# Reading an Interface One Swap at a Time: a Minibinder on a Clostridial eL8/eL30-Family Protein

The target was a ribosomal protein eL8/eL30/eS12/Gadd45 domain-containing protein from Clostridia. The site posed a mixed chemical problem. One stretch of target helix offered positive charge (R30, K49, R50), polar side chains (N46, N53, S54) and an aromatic patch (F57, Y58). Beside it lay a loop, P108 to L113, rich in glycine and ending in two leucines. A binder had to answer charge, polarity and grease within a small area.

Structures and outcomes alike were computed, not measured, so every effect on binding described here is a prediction.

Target sequence: MNKKAYSMISLANKAGKLVSGEDAVRNSIRSGKVKLAIVAEDASDNTKKRFINSAAFYNTAIMTWGLKEELGSCIGKNERSVLGITDDNFSKSLEEKLELEGINKEKPGGDLLE

The starting design was a 90-residue minibinder. Its helix 3 carried D49, Y51 and D52, a loop carried D69 and Y71, and helix 4 carried I77, K78, I81, A84 and K85.

Starting binder sequence: MKEEVREKAREIYQKYKNLPAKEFAEKYVKEVAKVMEKEYGKVSELAGDLYDLLVDVVSEEYEKEGRPDAYPSDEEIKVIIELAKEIKSR

Each mutant was compared with the reference, meaning the best design so far.

## Mutant 1: Y71→W

Y71 sat in the binder's loop, where it packed against target K49 and R50 and hydrogen-bonded to N53. The swap put a larger aromatic there.

The modelled interface deteriorated, and the reference stayed as it was. W71 still lay against K49 and R50 but had lost N53. Tryptophan's extra bulk probably suited this spot less well.

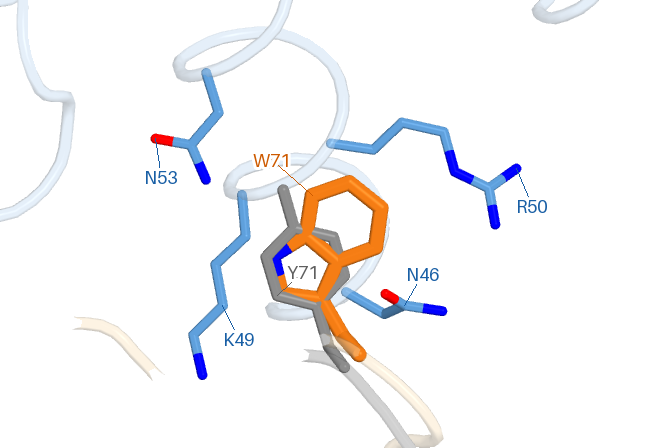
Close-up of Y71→W with target residues N46, K49, R50 and N53; the old side chain is gray, the new one orange and the target's residues blue. These views use one predicted model apiece and draw its polar contacts as dashes; the discussion ignores those that don't recur across predictions.

## Mutant 2: D74→N

D74, on helix 4, had no lasting contact with the target. The swap removed its negative charge and kept its size nearly the same.

Predicted affinity was essentially unchanged, and the reference was kept. N74 only grazed target L112, so there was little contact for the lost charge to disturb.

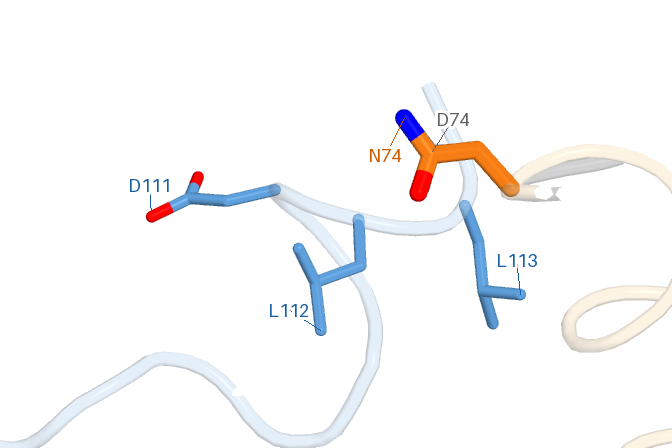
Close-up of D74→N with target residues D111, L112 and L113.

## Mutant 3: A47→L/D52→E/D56→P

All three positions lay on helix 3. A47 lightly touched target F57, D52 formed salt bridges with R26 and R30, and D56 brushed R26.

The mutant was far inferior by the score, and nothing was carried forward. The model could not settle on a reliable placement, so there were no new contacts to read. Proline disfavors the interior of a helix and is a reasonable suspect, but the three swaps came together and none can be singled out.

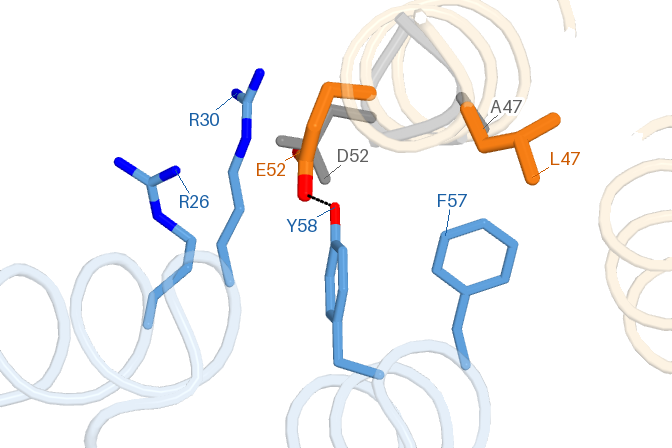
Close-up of D52→E and A47→L with target residues R26, R30, F57 and Y58.

## Mutant 4: D52→G/Y71→V/A84→G

Here D52 gave up its side chain, and with it the means to pair with R26 and R30. Y71, which held K49, R50 and N53, became a smaller aliphatic residue. A84, on helix 4 against F57, became glycine.

Predicted affinity decreased sharply, and the reference stood. Again the modelled complex had no dependable arrangement. Losing charge, aromatic surface and a helix-favoring alanine at once could plausibly do this, though the shares cannot be separated.

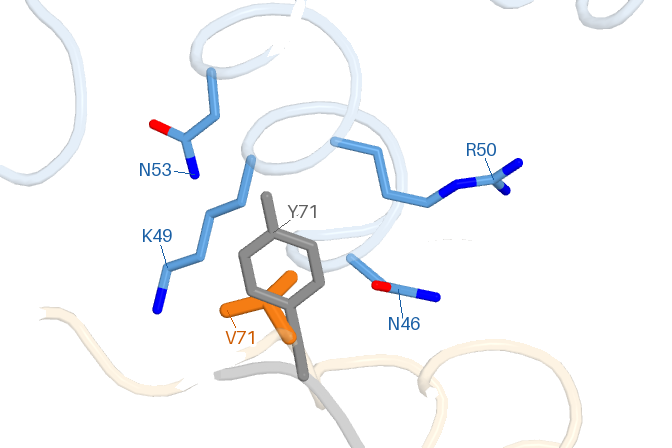
Close-up of Y71→V with target residues N46, K49, R50 and N53.

## Mutant 5: K78→Y

K78, on helix 4, used its side chain to hydrogen-bond to the backbone of target L113. The swap exchanged a long positive chain for an aromatic ring.

By the score, mutant and reference were about level, so K78 stayed. Y78 made no lasting contact with the target. The lysine's hydrogen bond had apparently contributed little.

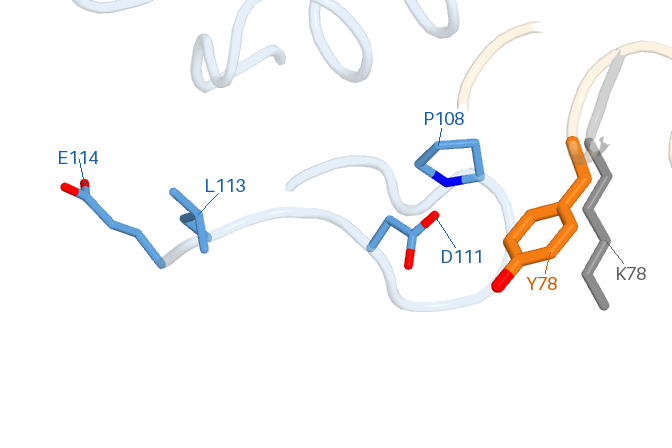
Close-up of K78→Y with target residues P108, D111, L113 and E114.

## Mutant 6: G48→E/I77→L/K78→H

G48, on helix 3, came close to target R30, F57 and Y58 without much contact. On helix 4, I77 packed against N53, and K78 held the backbone of L113.

The modelled interface deteriorated badly, and all three swaps were dropped. No trustworthy pose emerged. A charged side chain in place of glycine, close to two aromatics, may have been hard to accommodate, but the combination leaves that unproven.

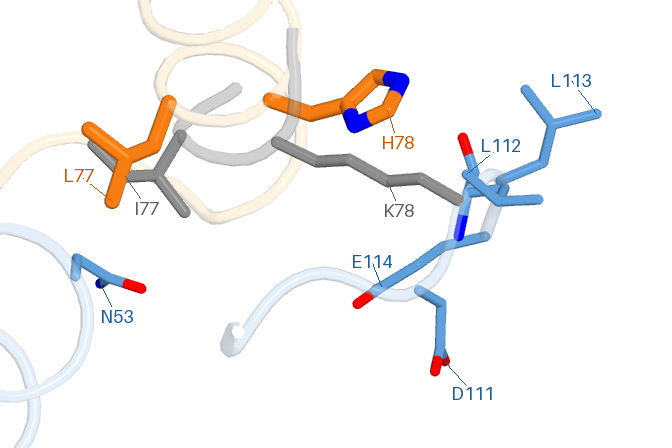
Close-up of K78→H and I77→L with target residues N53, D111, L112, L113 and E114.

## Mutant 7: A47→I

This swap stood alone. A47 made only a light contact with target F57, and isoleucine offered it much more nonpolar surface.

Predicted affinity was far lower, and A47 remained. Yet I47 did pack against F57, and binder D56 gained a salt bridge with R26, while K85 lost its hydrogen bond to N59. The contacts alone do not account for so large a drop; the added bulk may have fitted poorly.

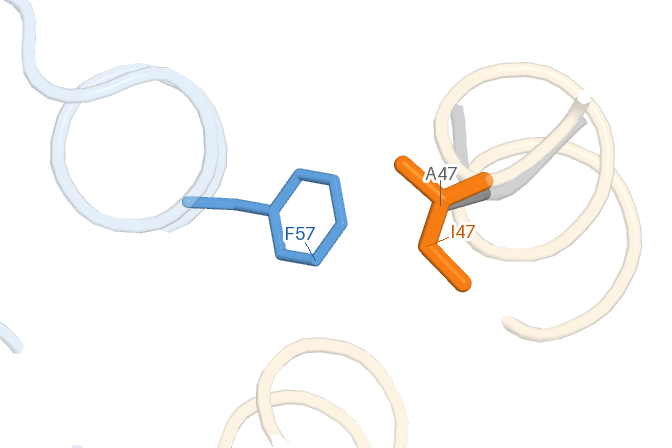
Close-up of A47→I with target residue F57.

## Mutant 8: D52→E

D52 paired with target R26 and R30 from helix 3. The swap kept the negative charge and lengthened the side chain by one carbon.

The mutant was superior by the score, and E52 entered the reference. E52 packed against R30 and hydrogen-bonded to Y58, in place of the two salt bridges. The longer chain's reach to Y58 is a likely reason, though the exchange of contacts is not a simple gain.

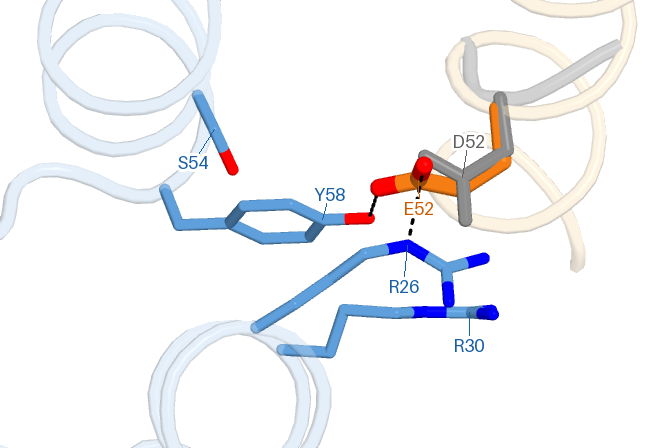
Close-up of D52→E with target residues R26, R30, S54 and Y58.

## Mutant 9: Y51→F/I77→T/K78→Q

In the new reference, Y51 packed against target S54 and F57, I77 packed against N53, and K78 no longer had a lasting contact.

The modelled interface deteriorated, and none of the swaps was kept. F51 and T77 held the same neighbors, and Q78 now lay against L112. Elsewhere, D69 gained packing on K49 and Y71 on N53, but three hydrogen bonds disappeared: E52 to Y58, D69 to N46, and Y71 to the backbone of K49. Those polar losses may have outweighed the gains.

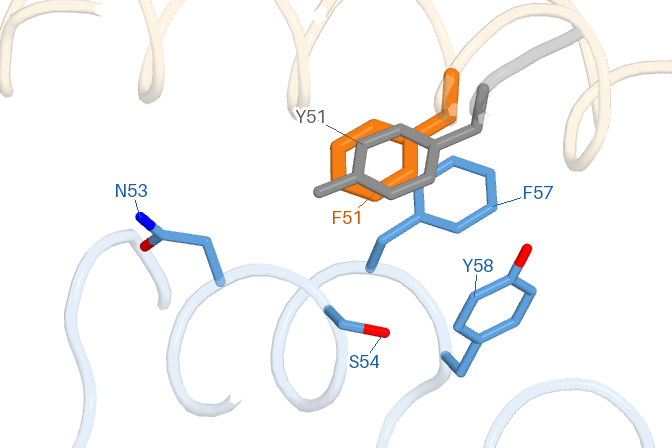
Close-up of Y51→F with target residues N53, S54, F57 and Y58.

## Mutant 10: Y71→F/K78→L/K85→M

Y71 packed on target K49 and R50 and hydrogen-bonded to N53 and the backbone of K49. K78 had no lasting contact. K85, on helix 4, packed on F57 and hydrogen-bonded to N59 and the backbone of A56. All three swaps traded polarity for nonpolar surface.

Predicted affinity increased, and all three joined E52 in the reference. F71 packed against K49, R50 and N53; L78 covered P108, G109, L112 and L113; M85 kept F57. Y51 also gained a hydrogen bond to the backbone of S54, and D69 and D74 gained packing on K49 and G109. More nonpolar contact with the leucine-bearing loop probably helped, but the swaps were not tested apart.

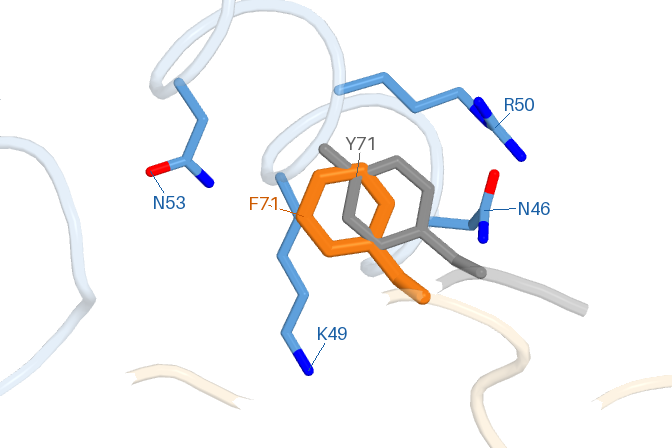
Close-up of Y71→F with target residues N46, K49, R50 and N53.

## Mutant 11: I81→V

I81, on helix 4, packed against target N53. Valine was the same kind of side chain, one carbon shorter.

The mutant was inferior by the score, and I81 stayed. V81 made only passing contact with N53 and F57, and D69 lost its packing on K49. The smaller side chain probably filled the space less well.

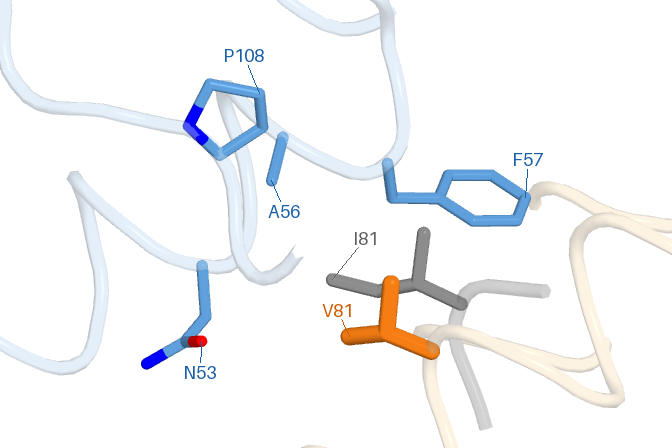
Close-up of I81→V with target residues N53, A56, F57 and P108.

## Mutant 12: Y51→F

Now the Y51 swap was made alone. In the reference, Y51 packed on target S54 and F57, and its side chain hydrogen-bonded to the backbone of S54.

Predicted affinity was lower, and the tyrosine was retained. F51 kept the packing but, without a hydroxyl, lost the hydrogen bond. That loss is the likeliest reason.

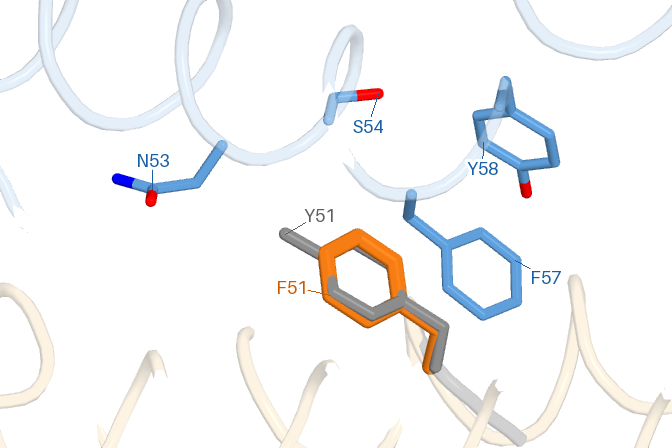
Close-up of Y51→F with target residues N53, S54, F57 and Y58.

## Mutant 13: D49→E/E52→D/A84→G

D49 formed a salt bridge with target R30, E52 packed on R30 and hydrogen-bonded to Y58, and A84 packed on F57. The two acids exchanged lengths, while A84 lost its methyl group.

The modelled interface deteriorated heavily, and the reference was unchanged. E49 kept its bridge to R30, and D52 paired with R26 and R30, but G84 hardly met F57, and D69 lost its packing on K49. Salt bridges alone evidently did not secure a good prediction; which swap cost most remains open.

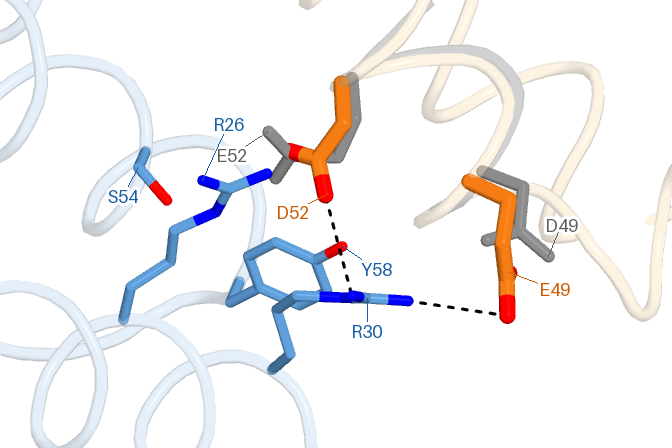
Close-up of E52→D and D49→E with target residues R26, R30, S54 and Y58.

## Mutant 14: D69→T/D74→M/K88→I

D69, in the loop, packed on target K49 and formed a salt bridge with it. D74 packed on G109 and L112. K88, near the end of helix 4, had no lasting contact.

Predicted affinity fell by a large margin, and all three swaps were discarded. The model offered no placement worth interpreting. Loss of the negative charge facing K49 is one plausible cause among three swaps.

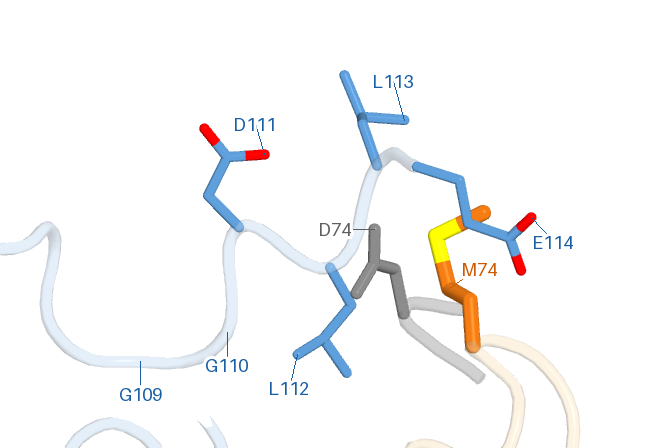
Close-up of D74→M with target residues G109, G110, D111, L112, L113 and E114.

## Mutant 15: A70→Q

A70 sat between D69 and F71 in the loop, and its own backbone hydrogen-bonded to target N46. Glutamine brought a longer, polar side chain.

By the score the mutant was inferior, and A70 was kept. The backbone hydrogen bond was gone, leaving Q70 in slight contact with N46, and D69 lost its packing on K49. The larger side chain may have shifted the loop.

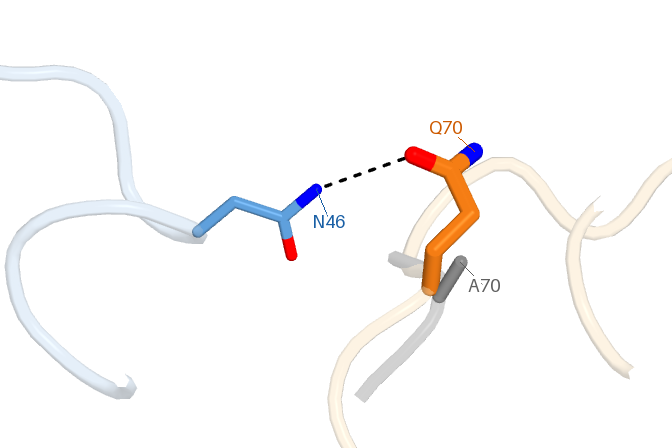
Close-up of A70→Q with target residue N46.

## Mutant 16: V55→A/A70→M/I77→V

V55, on helix 3, lightly touched target R50. A70 held N46 through its backbone, and I77 packed on N53. Two side chains shrank and one grew.

The modelled interface was much worse, and nothing was carried forward. No contact could be read with confidence. Altered size at three places may have upset the fit, but no single swap can be blamed.

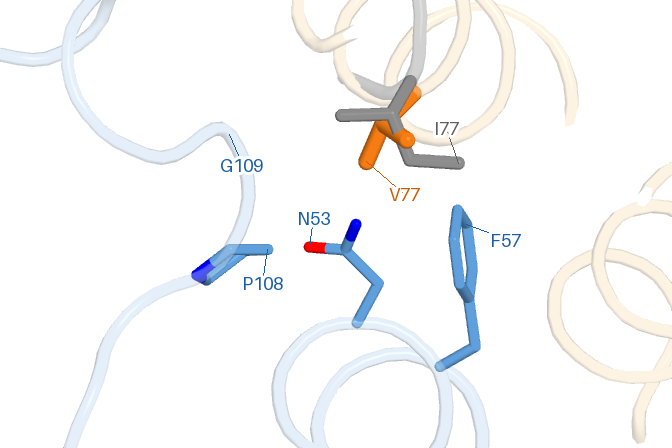
Close-up of I77→V with target residues N53, F57, P108 and G109.

## Mutant 17: D49→Y

D49 formed a salt bridge with target R30. This single swap replaced its negative charge with a large aromatic.

Predicted affinity dropped steeply, and D49 stayed. The complex had no reliable modelled pose. Losing the charge opposite R30 is a likely contributor, as is the extra bulk.

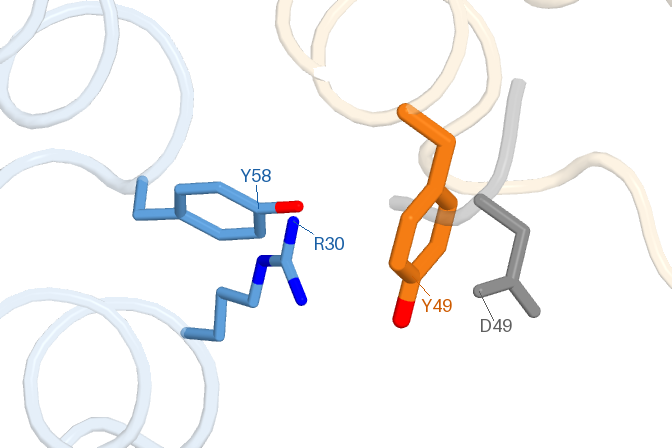
Close-up of D49→Y with target residues R30 and Y58.

## Mutant 18: A84→P

A84 packed against target F57 from within helix 4. Proline kept the site small and nonpolar.

The mutant was far inferior by the score, and the reference held. P84 still packed on F57, so the local contact does not explain the fall. Proline's poor fit within a helix probably does.

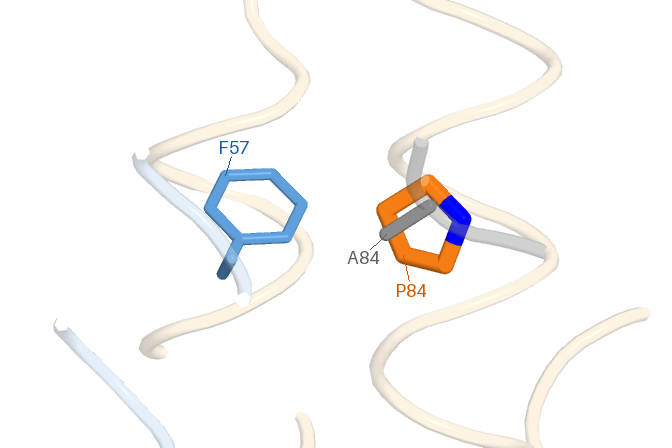
Close-up of A84→P with target residue F57.

## The final reference

The overall best was the design from mutant 10, carrying D52→E, Y71→F, K78→L and K85→M. Its predicted affinity was far higher than that of the starting design.

Final binder sequence: MKEEVREKAREIYQKYKNLPAKEFAEKYVKEVAKVMEKEYGKVSELAGDLYELLVDVVSEEYEKEGRPDAFPSDEEILVIIELAMEIKSR

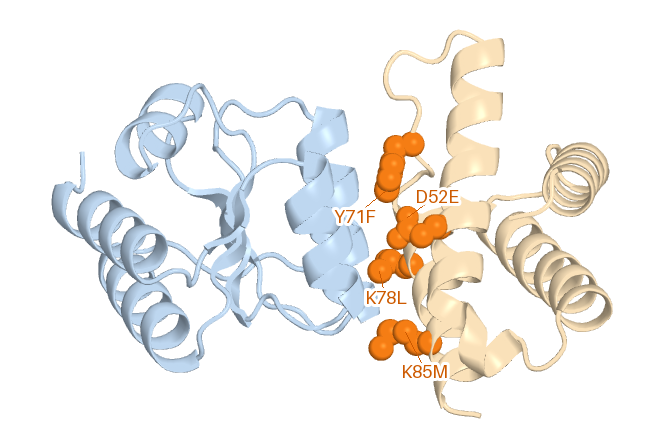
The whole final complex, with the target pale blue, the binder pale orange and the side chains that differ from the start shown as orange spheres.

## What this target wants from a binder

On helix 3, the predictions favored negative charge near target R30: aspartate at 49, and glutamate rather than aspartate at 52. Position 51 favored tyrosine, whose ring met F57 and whose side chain also held the backbone of S54. Position 47 called for something small; isoleucine there was costly even though it touched F57.

In the loop, an acid at 69 suited K49, although its replacement was tested only in company. Alanine at 70 let the backbone reach N46, and glutamine did worse. At 71, phenylalanine belonged to the successful combination, while tryptophan alone was worse than tyrosine.

On helix 4, isoleucine was favored over valine at 81. Isoleucine at 77 was kept, but its alternatives appeared only in losing combinations. Leucine at 78 and methionine at 85 came in with phenylalanine at 71, so their separate worth is unknown; leucine's match to the nonpolar part of the target's loop is a sensible inference. Alanine at 84 sat well against F57.

The predictions advise against proline within helix 4, bulk at position 47 and loss of the acid at 49. They also carry a broader lesson: a contact that survives a swap, or even a new one, does not guarantee a better interface.